# Reading a minibinder's interface with ParB

The target, chromosome partitioning protein ParB from Paenibacillus (possibly a single domain of it): MKHKHGRIIDGKRHVWDVEKLWELSKNLPVQKIKIDSIKELDQDCWFADSKSTPIPSIRNVALHCQRIINANMEYPILLCSDGQLIDGGHRIAKALMDEKSEMDAVYMTLPPADVIQ

The starting design, a 94-residue minibinder: SEEMQKALQSIKNELIEDSLEVAAKEKDPKAKEAFLEIAKMAKENDVSNPLDFIKKGRKLLQKEAPTLPLKAYEYYMELKKIIDDMAAVVEANQ

The site includes the target's N-terminal region (M1, H3, K4, I8, G11, R13), a loop running through S52, T53 and P54, a helical stretch from R59 to R67, and the C-terminal Q117. The binder meets it mainly with helices 1 and 4.

All structures and outcomes here come from computational prediction, not measurement. Each round makes substitutions in the working design, the best binder so far, and is compared with it. Substituted residues always belong to the binder, and the partners they touch belong to the target.

## Round 1

Problem: S10, in helix 1, hydrogen-bonds to target Q117. Near the end of helix 4, A92 grazes I8 and G11, and N93 hydrogen-bonds to the G11 backbone. What do S10N, A92H and N93Y do?

Solution: Computed binding goes down, so the starting design stays. N10 still rests on Q117, H92 on D10 and G11, and Y93 on G11, but the hydrogen bonds from positions 10 and 93 are gone. The added packing probably fails to repay that loss.

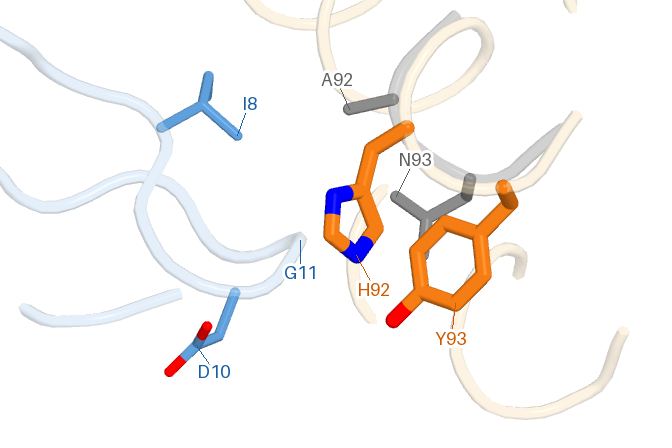
A92H and N93Y near target I8, D10 and G11, with old side chains gray, new ones orange and target residues blue. Dashes in these pictures mark polar contacts in a single prediction; the description keeps to bonds found in a majority of the models.

## Round 2

Problem: E14, in helix 1, forms salt bridges with target K4 and R13 and hydrogen-bonds to Q117. In helix 4, Y73 lies against N60 and L63, and K80 against T53 and P54. How do E14A, Y73M and K80E fare?

Solution: Predicted affinity decreases sharply, and the set is dropped. No reliable complex emerges, so new contacts cannot be read. Alanine cannot pair with K4 or R13, which makes E14A a suspect, though the other substitutions may contribute.

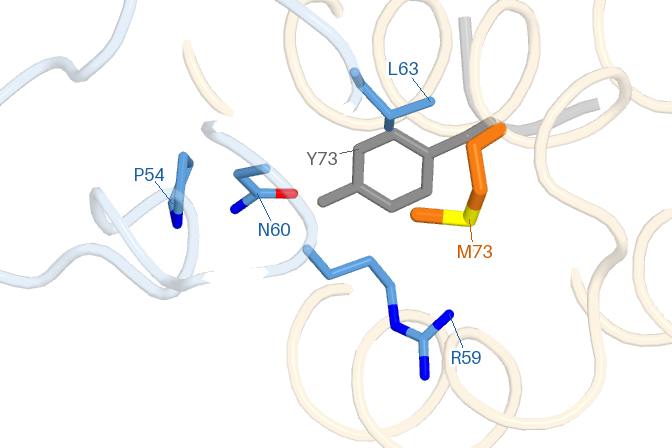
Y73M beside target P54, R59, N60 and L63.

## Round 3

Problem: D18, in helix 1, touches target M1 and forms a salt bridge with K4. E78 and L79, in helix 4, also contact M1. What follows from D18V, E78W and L79M?

Solution: The trio is expected to hurt badly and is not kept. The binder's placement becomes uncertain. Valine gives up the charge that complements K4, and tryptophan may crowd M1.

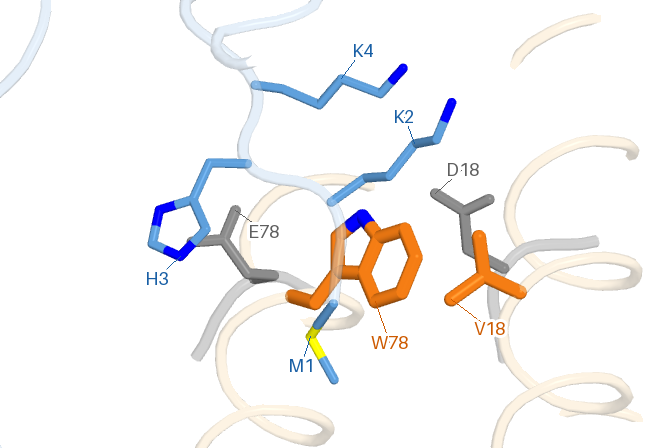
E78W and D18V near target M1, K2, H3 and K4.

## Round 4

Problem: E14 pairs with target K4 and R13. In helix 4, L70 sits against L63 and Q66, while K81 only brushes K4. What is the effect of E14Y, L70Y and K81Q?

Solution: Computed binding goes far down, leaving the working design unchanged. There is no dependable arrangement to inspect, but tyrosine at 14 lacks the negative charge that suits those basic partners.

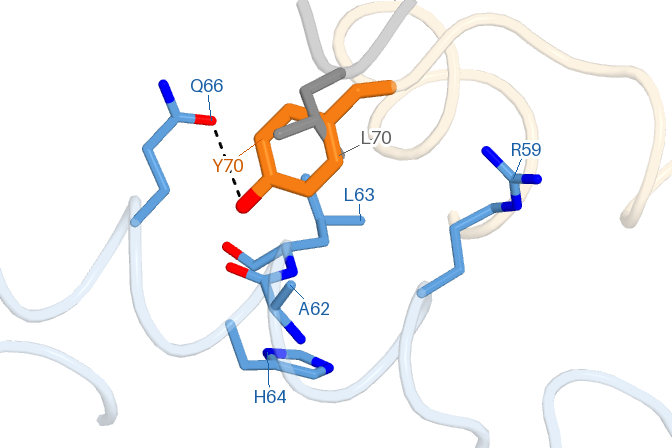
L70Y beside target R59, L63, H64 and Q66.

## Round 5

Problem: Consider E14V, L79M and K81L, at positions facing target K4 and R13, M1, and K4 respectively. How does this hydrophobic set compare?

Solution: It is predicted to be very harmful and is discarded, with no settled binding mode. Valine can neither form salt bridges nor hydrogen-bond through its side chain, again suggesting a need for E14. However, L79M also appears in round 3 and could share the blame.

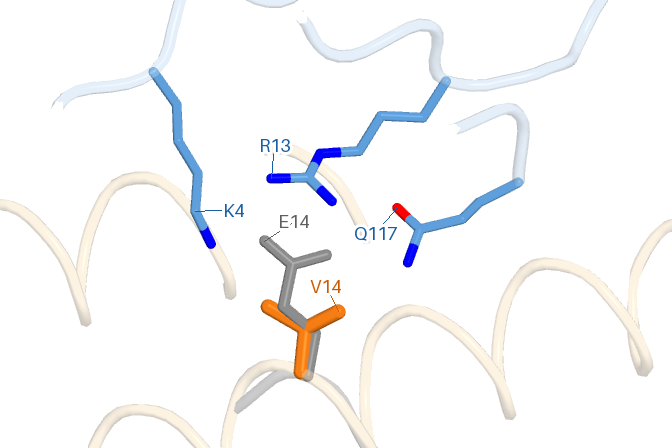
E14V near target K4, R13 and Q117, with the variant laid onto the earlier design's pose.

## Round 6

Problem: E14A, at the contact with target K4, R13 and Q117, now comes with L68M and K80R. Loop residue L68 has no consistent partner, and K80 rests on T53 and P54. What happens?

Solution: A large decrease in predicted affinity rules the set out, and the complex is again poorly defined. L68M and K80R are chemically conservative, so the missing carboxylate at 14 is the likeliest cause, although it is never tested alone.

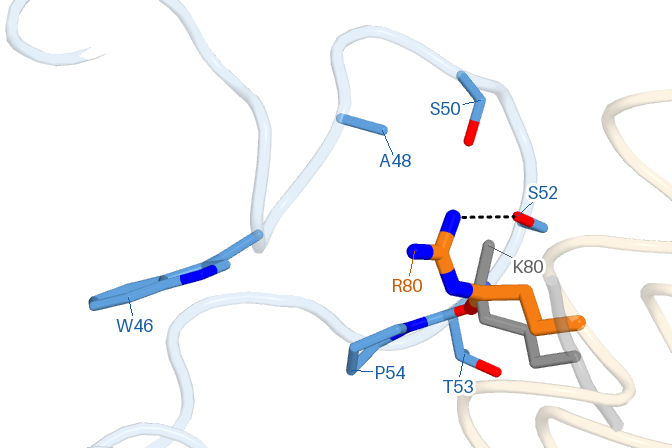
K80R near target W46, S52, T53 and P54.

## Round 7

Problem: L70 contacts target L63 and Q66. Farther along helix 4, V89 and A92 lightly touch I8 and G11, with V89 also near R13. What do L70Y, V89I and A92S bring?

Solution: Computed binding goes down steeply, and the starting design remains. Locally things look reasonable: Y70 keeps L63 and hydrogen-bonds to Q66, I89 packs against I8 and G11, and S92 skims G11. Elsewhere, binder S10 and E14 lose their hydrogen bonds to Q117, I11 loses its packing there, and binder K81 approaches the like-charged target R13. The larger side chains may shift the binder at the expense of helix 1.

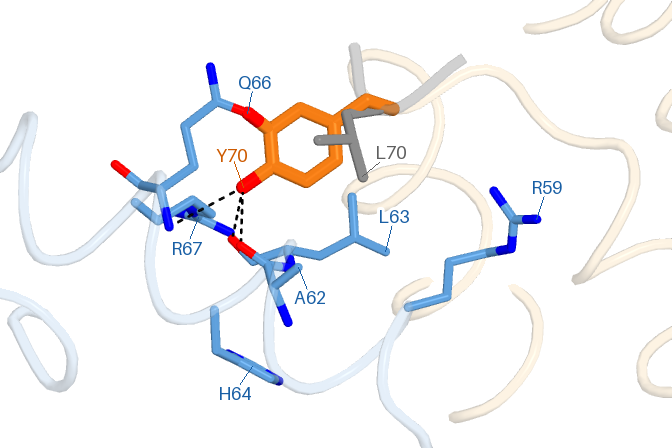
L70Y beside target L63, Q66 and R67.

## Round 8

Problem: In helix 4, L70 leans on target L63 and Q66, and M77 on P54. What comes of L70T and M77E?

Solution: Predicted affinity increases, and this variant becomes the working design. T70 hydrogen-bonds to Q66, while E77 hydrogen-bonds to H64 and forms a salt bridge with R67. Binder R58 gains contact with target S52, though binder P66 loses its backbone hydrogen bond to R59.

Polar side chains seem to suit this polar, partly basic face of the target helix. Tyrosine at 70 also reaches Q66 in round 7, so that bond alone is no guarantee, and threonine's smaller size may matter. The two substitutions share the credit.

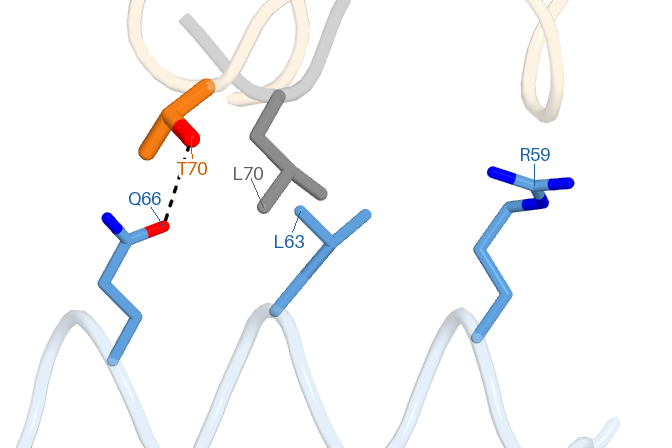
L70T near target R59, L63 and Q66.

## Round 9

Problem: In the working design's helix 4, D84 hydrogen-bonds to target S52, V89 grazes I8, G11 and R13, and N93 bonds to the G11 backbone. How do D84E, V89Q and N93L fare?

Solution: Together they are expected to hurt severely and are left behind. Without a trustworthy structure, the explanation is tentative: leucine's side chain cannot hydrogen-bond, and the longer glutamate may overshoot S52.

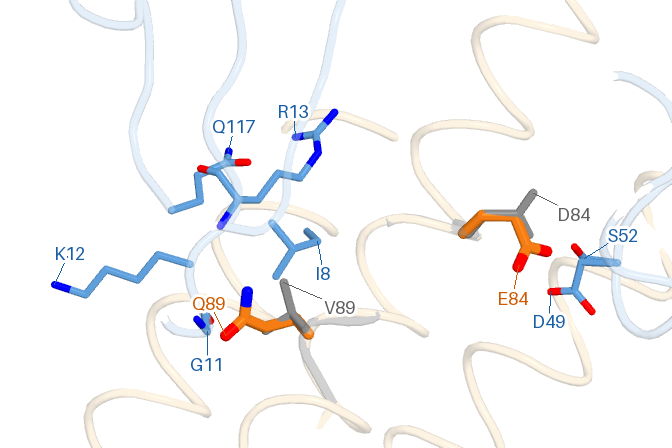
V89Q and D84E near target I8, G11, R13 and S52, with the variant laid onto the earlier design's pose.

## Round 10

Problem: In helix 1, A7 makes faint contact with target Q117, and V22 packs against M1. What do A7T and V22I change?

Solution: The pair is predicted to be harmless, with no clear gain, and is not adopted. T7 packs against Q117 and hydrogen-bonds to its backbone, while I22 keeps the M1 contact. The contacts do not explain why the added bond brings no benefit.

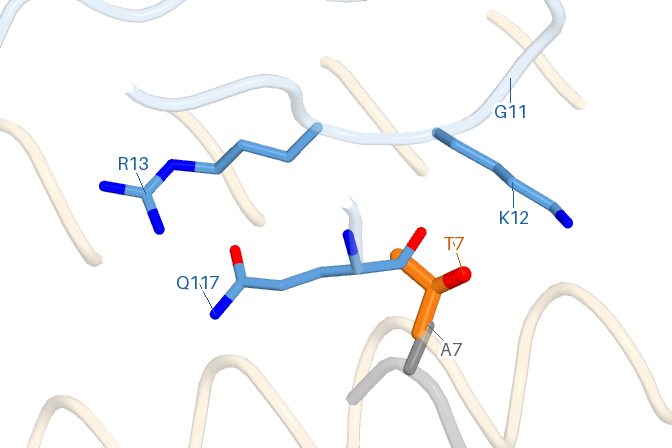
A7T near target G11, K12, R13 and Q117.

## Round 11

Problem: E21, in helix 1, hydrogen-bonds to the backbone of target M1, and E77 engages H64 and R67. What is the result of E21K and E77D?

Solution: Computed binding goes down heavily, so both glutamates stay. The variant finds no convincing position on the target. Lysine brings positive charge toward a basic N-terminal region, and aspartate may be too short to reproduce E77's contacts.

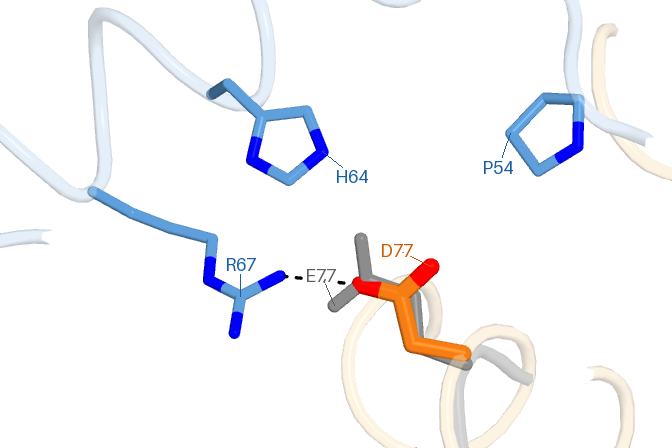
E77D near target P54, H64 and R67.

## Round 12

Problem: E77 bonds to target H64 and R67, and its neighbour E78 lies against M1 and H3. What about E77G and E78D?

Solution: Predicted affinity decreases, and neither is retained. G77 has no lasting partner, D78 keeps M1 but loses H3, and binder S10 stops packing against Q117. Lost reach is a plausible cause, and glycine may also loosen the helix. This loss is milder than in round 11, hinting that E21K contributes there.

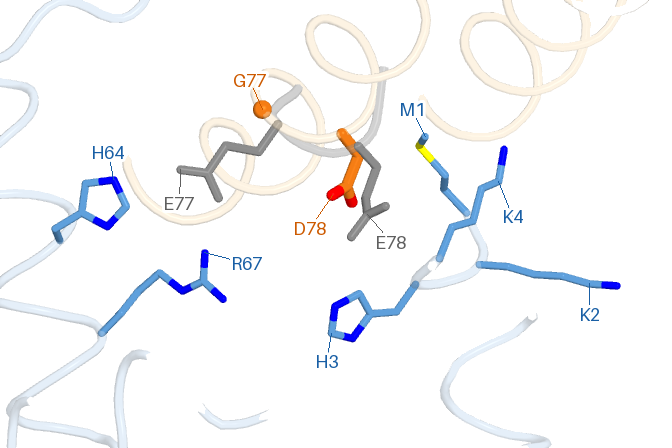
E78D and E77G near target M1, H3, H64 and R67.

## Round 13

Problem: Along helix 4, Y73 contacts target L63, Y76 contacts P54, and D85 forms a salt bridge with R13. How do Y73G, Y76W and D85Y compare?

Solution: These substitutions are predicted to be strongly harmful and are set aside. The model cannot place the binder with confidence. Removing the ring at 73, enlarging the one at 76 and neutralizing 85 could each be costly.

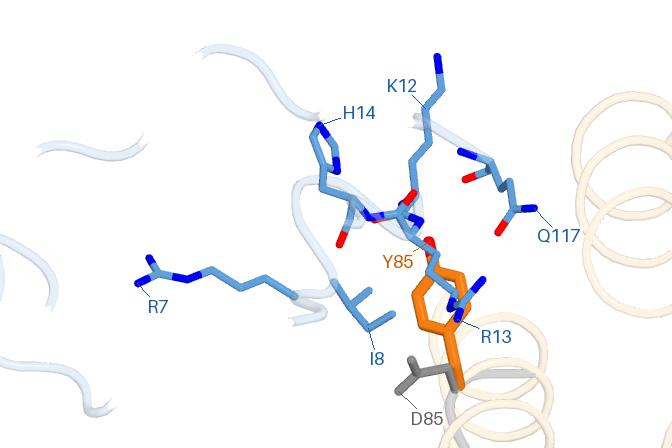
D85Y near target I8, K12, R13 and Q117, with the variant laid onto the earlier design's pose.

## Round 14

Problem: Loop residue P66 just brushes target R59, L79 rests on M1, and N93 hydrogen-bonds to the G11 backbone. What follows from P66Q, L79K and N93A?

Solution: Predicted affinity decreases greatly, and the working design stands. No clear complex is available to explain it. Lysine puts a charge against nonpolar M1, alanine removes a hydrogen-bonding side chain, and losing proline may relax the loop.

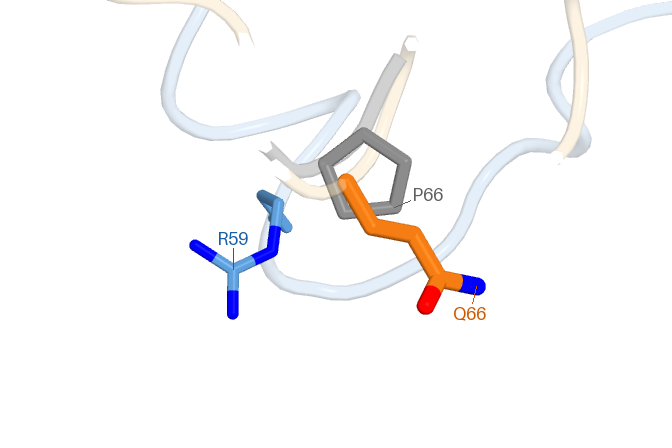
P66Q beside target R59.

## Round 15

Problem: At either end of the contact along helix 1, A7 grazes target Q117 and E21 bonds to the M1 backbone. What do A7L and E21R do?

Solution: The combination is expected to hurt considerably and is rejected, with the binding geometry unresolved. As in round 11, a positive residue at 21 may clash with the target's basic N-terminal region. Leucine could also be too bulky beside Q117.

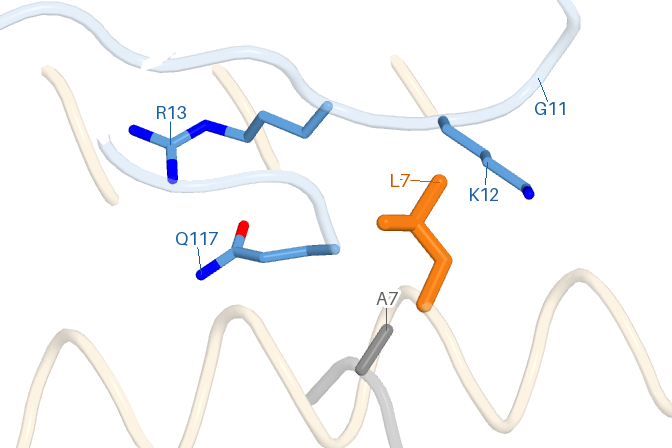
A7L near target G11, K12, R13 and Q117.

## Round 16

Problem: In helix 4, L79 packs against target M1, and D84 hydrogen-bonds to S52. What is the effect of L79W and D84F?

Solution: Computed binding goes far down, and neither carries forward. No credible docking remains. Phenylalanine cannot replace the bond to S52, and tryptophan may fit less well than leucine beside M1.

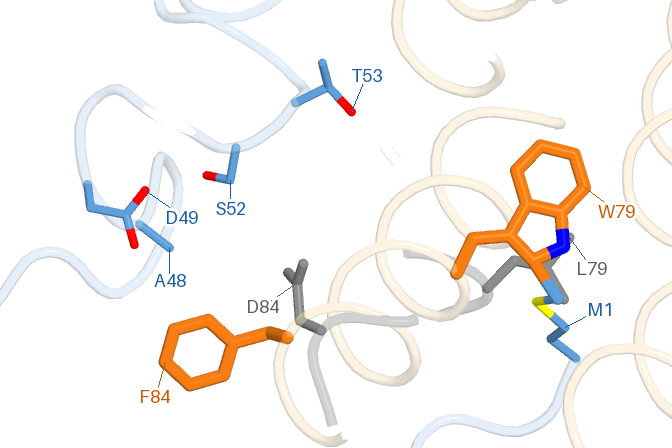
D84F and L79W near target M1, D49, S52 and T53.

## Round 17

Problem: A7 lightly touches target Q117, E78 lies against M1 and H3, and K80 against T53 and P54. What comes of A7T, E78M and K80A?

Solution: Predicted affinity increases markedly, making this the new working design. T7 packs against Q117 and bonds to its backbone, M78 keeps M1 and H3, and A80 now sits against S52 and T53. Binder helix 3 also engages the target loop: R58 and Q62 hydrogen-bond to the backbones of S50 and K51 respectively, and L61 packs against S52.

Removing the long lysine may let that loop settle closer, and methionine offers M1 a nonpolar partner. A7T brings no clear gain alongside V22I in round 10, which points toward the other two substitutions, but none is isolated.

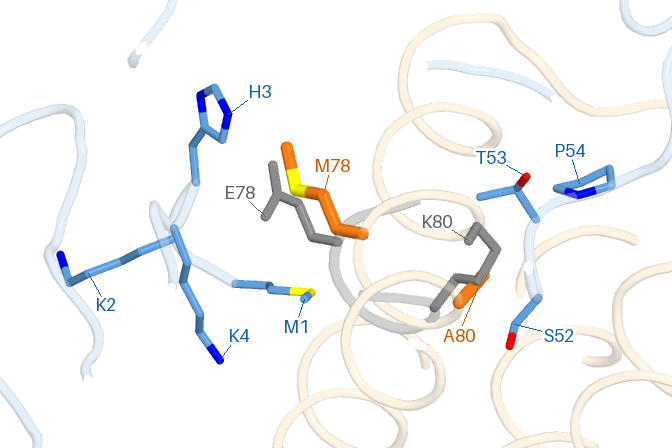
E78M and K80A near target M1, H3, S52, T53 and P54.

## The final design

The best design overall carries A7T, L70T, M77E, E78M and K80A. Its modelled interface is confident, and its computed binding is far above that of the start.

Its sequence: SEEMQKTLQSIKNELIEDSLEVAAKEKDPKAKEAFLEIAKMAKENDVSNPLDFIKKGRKLLQKEAPTLPTKAYEYYEMLAKIIDDMAAVVEANQ

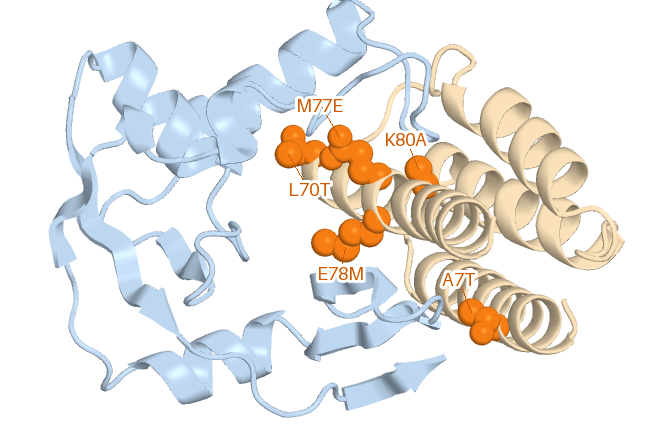
The final complex, with the target pale blue, the binder pale orange and side chains that differ from the start as orange spheres.

## What this target wants

The predictions favor acidic binder residues facing the target's basic ones: E14 against K4 and R13, D18 against K4, D85 against R13, and E77 against R67. They favor modest polar side chains for hydrogen bonds, with T7 and S10 at Q117, T70 at Q66, D84 at S52 and N93 at G11.

Target M1 is best served by nonpolar packing from binder V22, M78 and L79, with E21 bonding to its backbone. Binder Y73 and Y76 cover target P54, with Y73 also on L63. A small residue at 80 appears to leave room for the loop around target S52 to meet helix 3.

The predictions argue against losing the charge at 14, putting a positive charge at 21, placing tyrosine at 70, shortening E77, and replacing L79, D84 or N93. Because every substitution comes with others, these remain inferences about individual positions.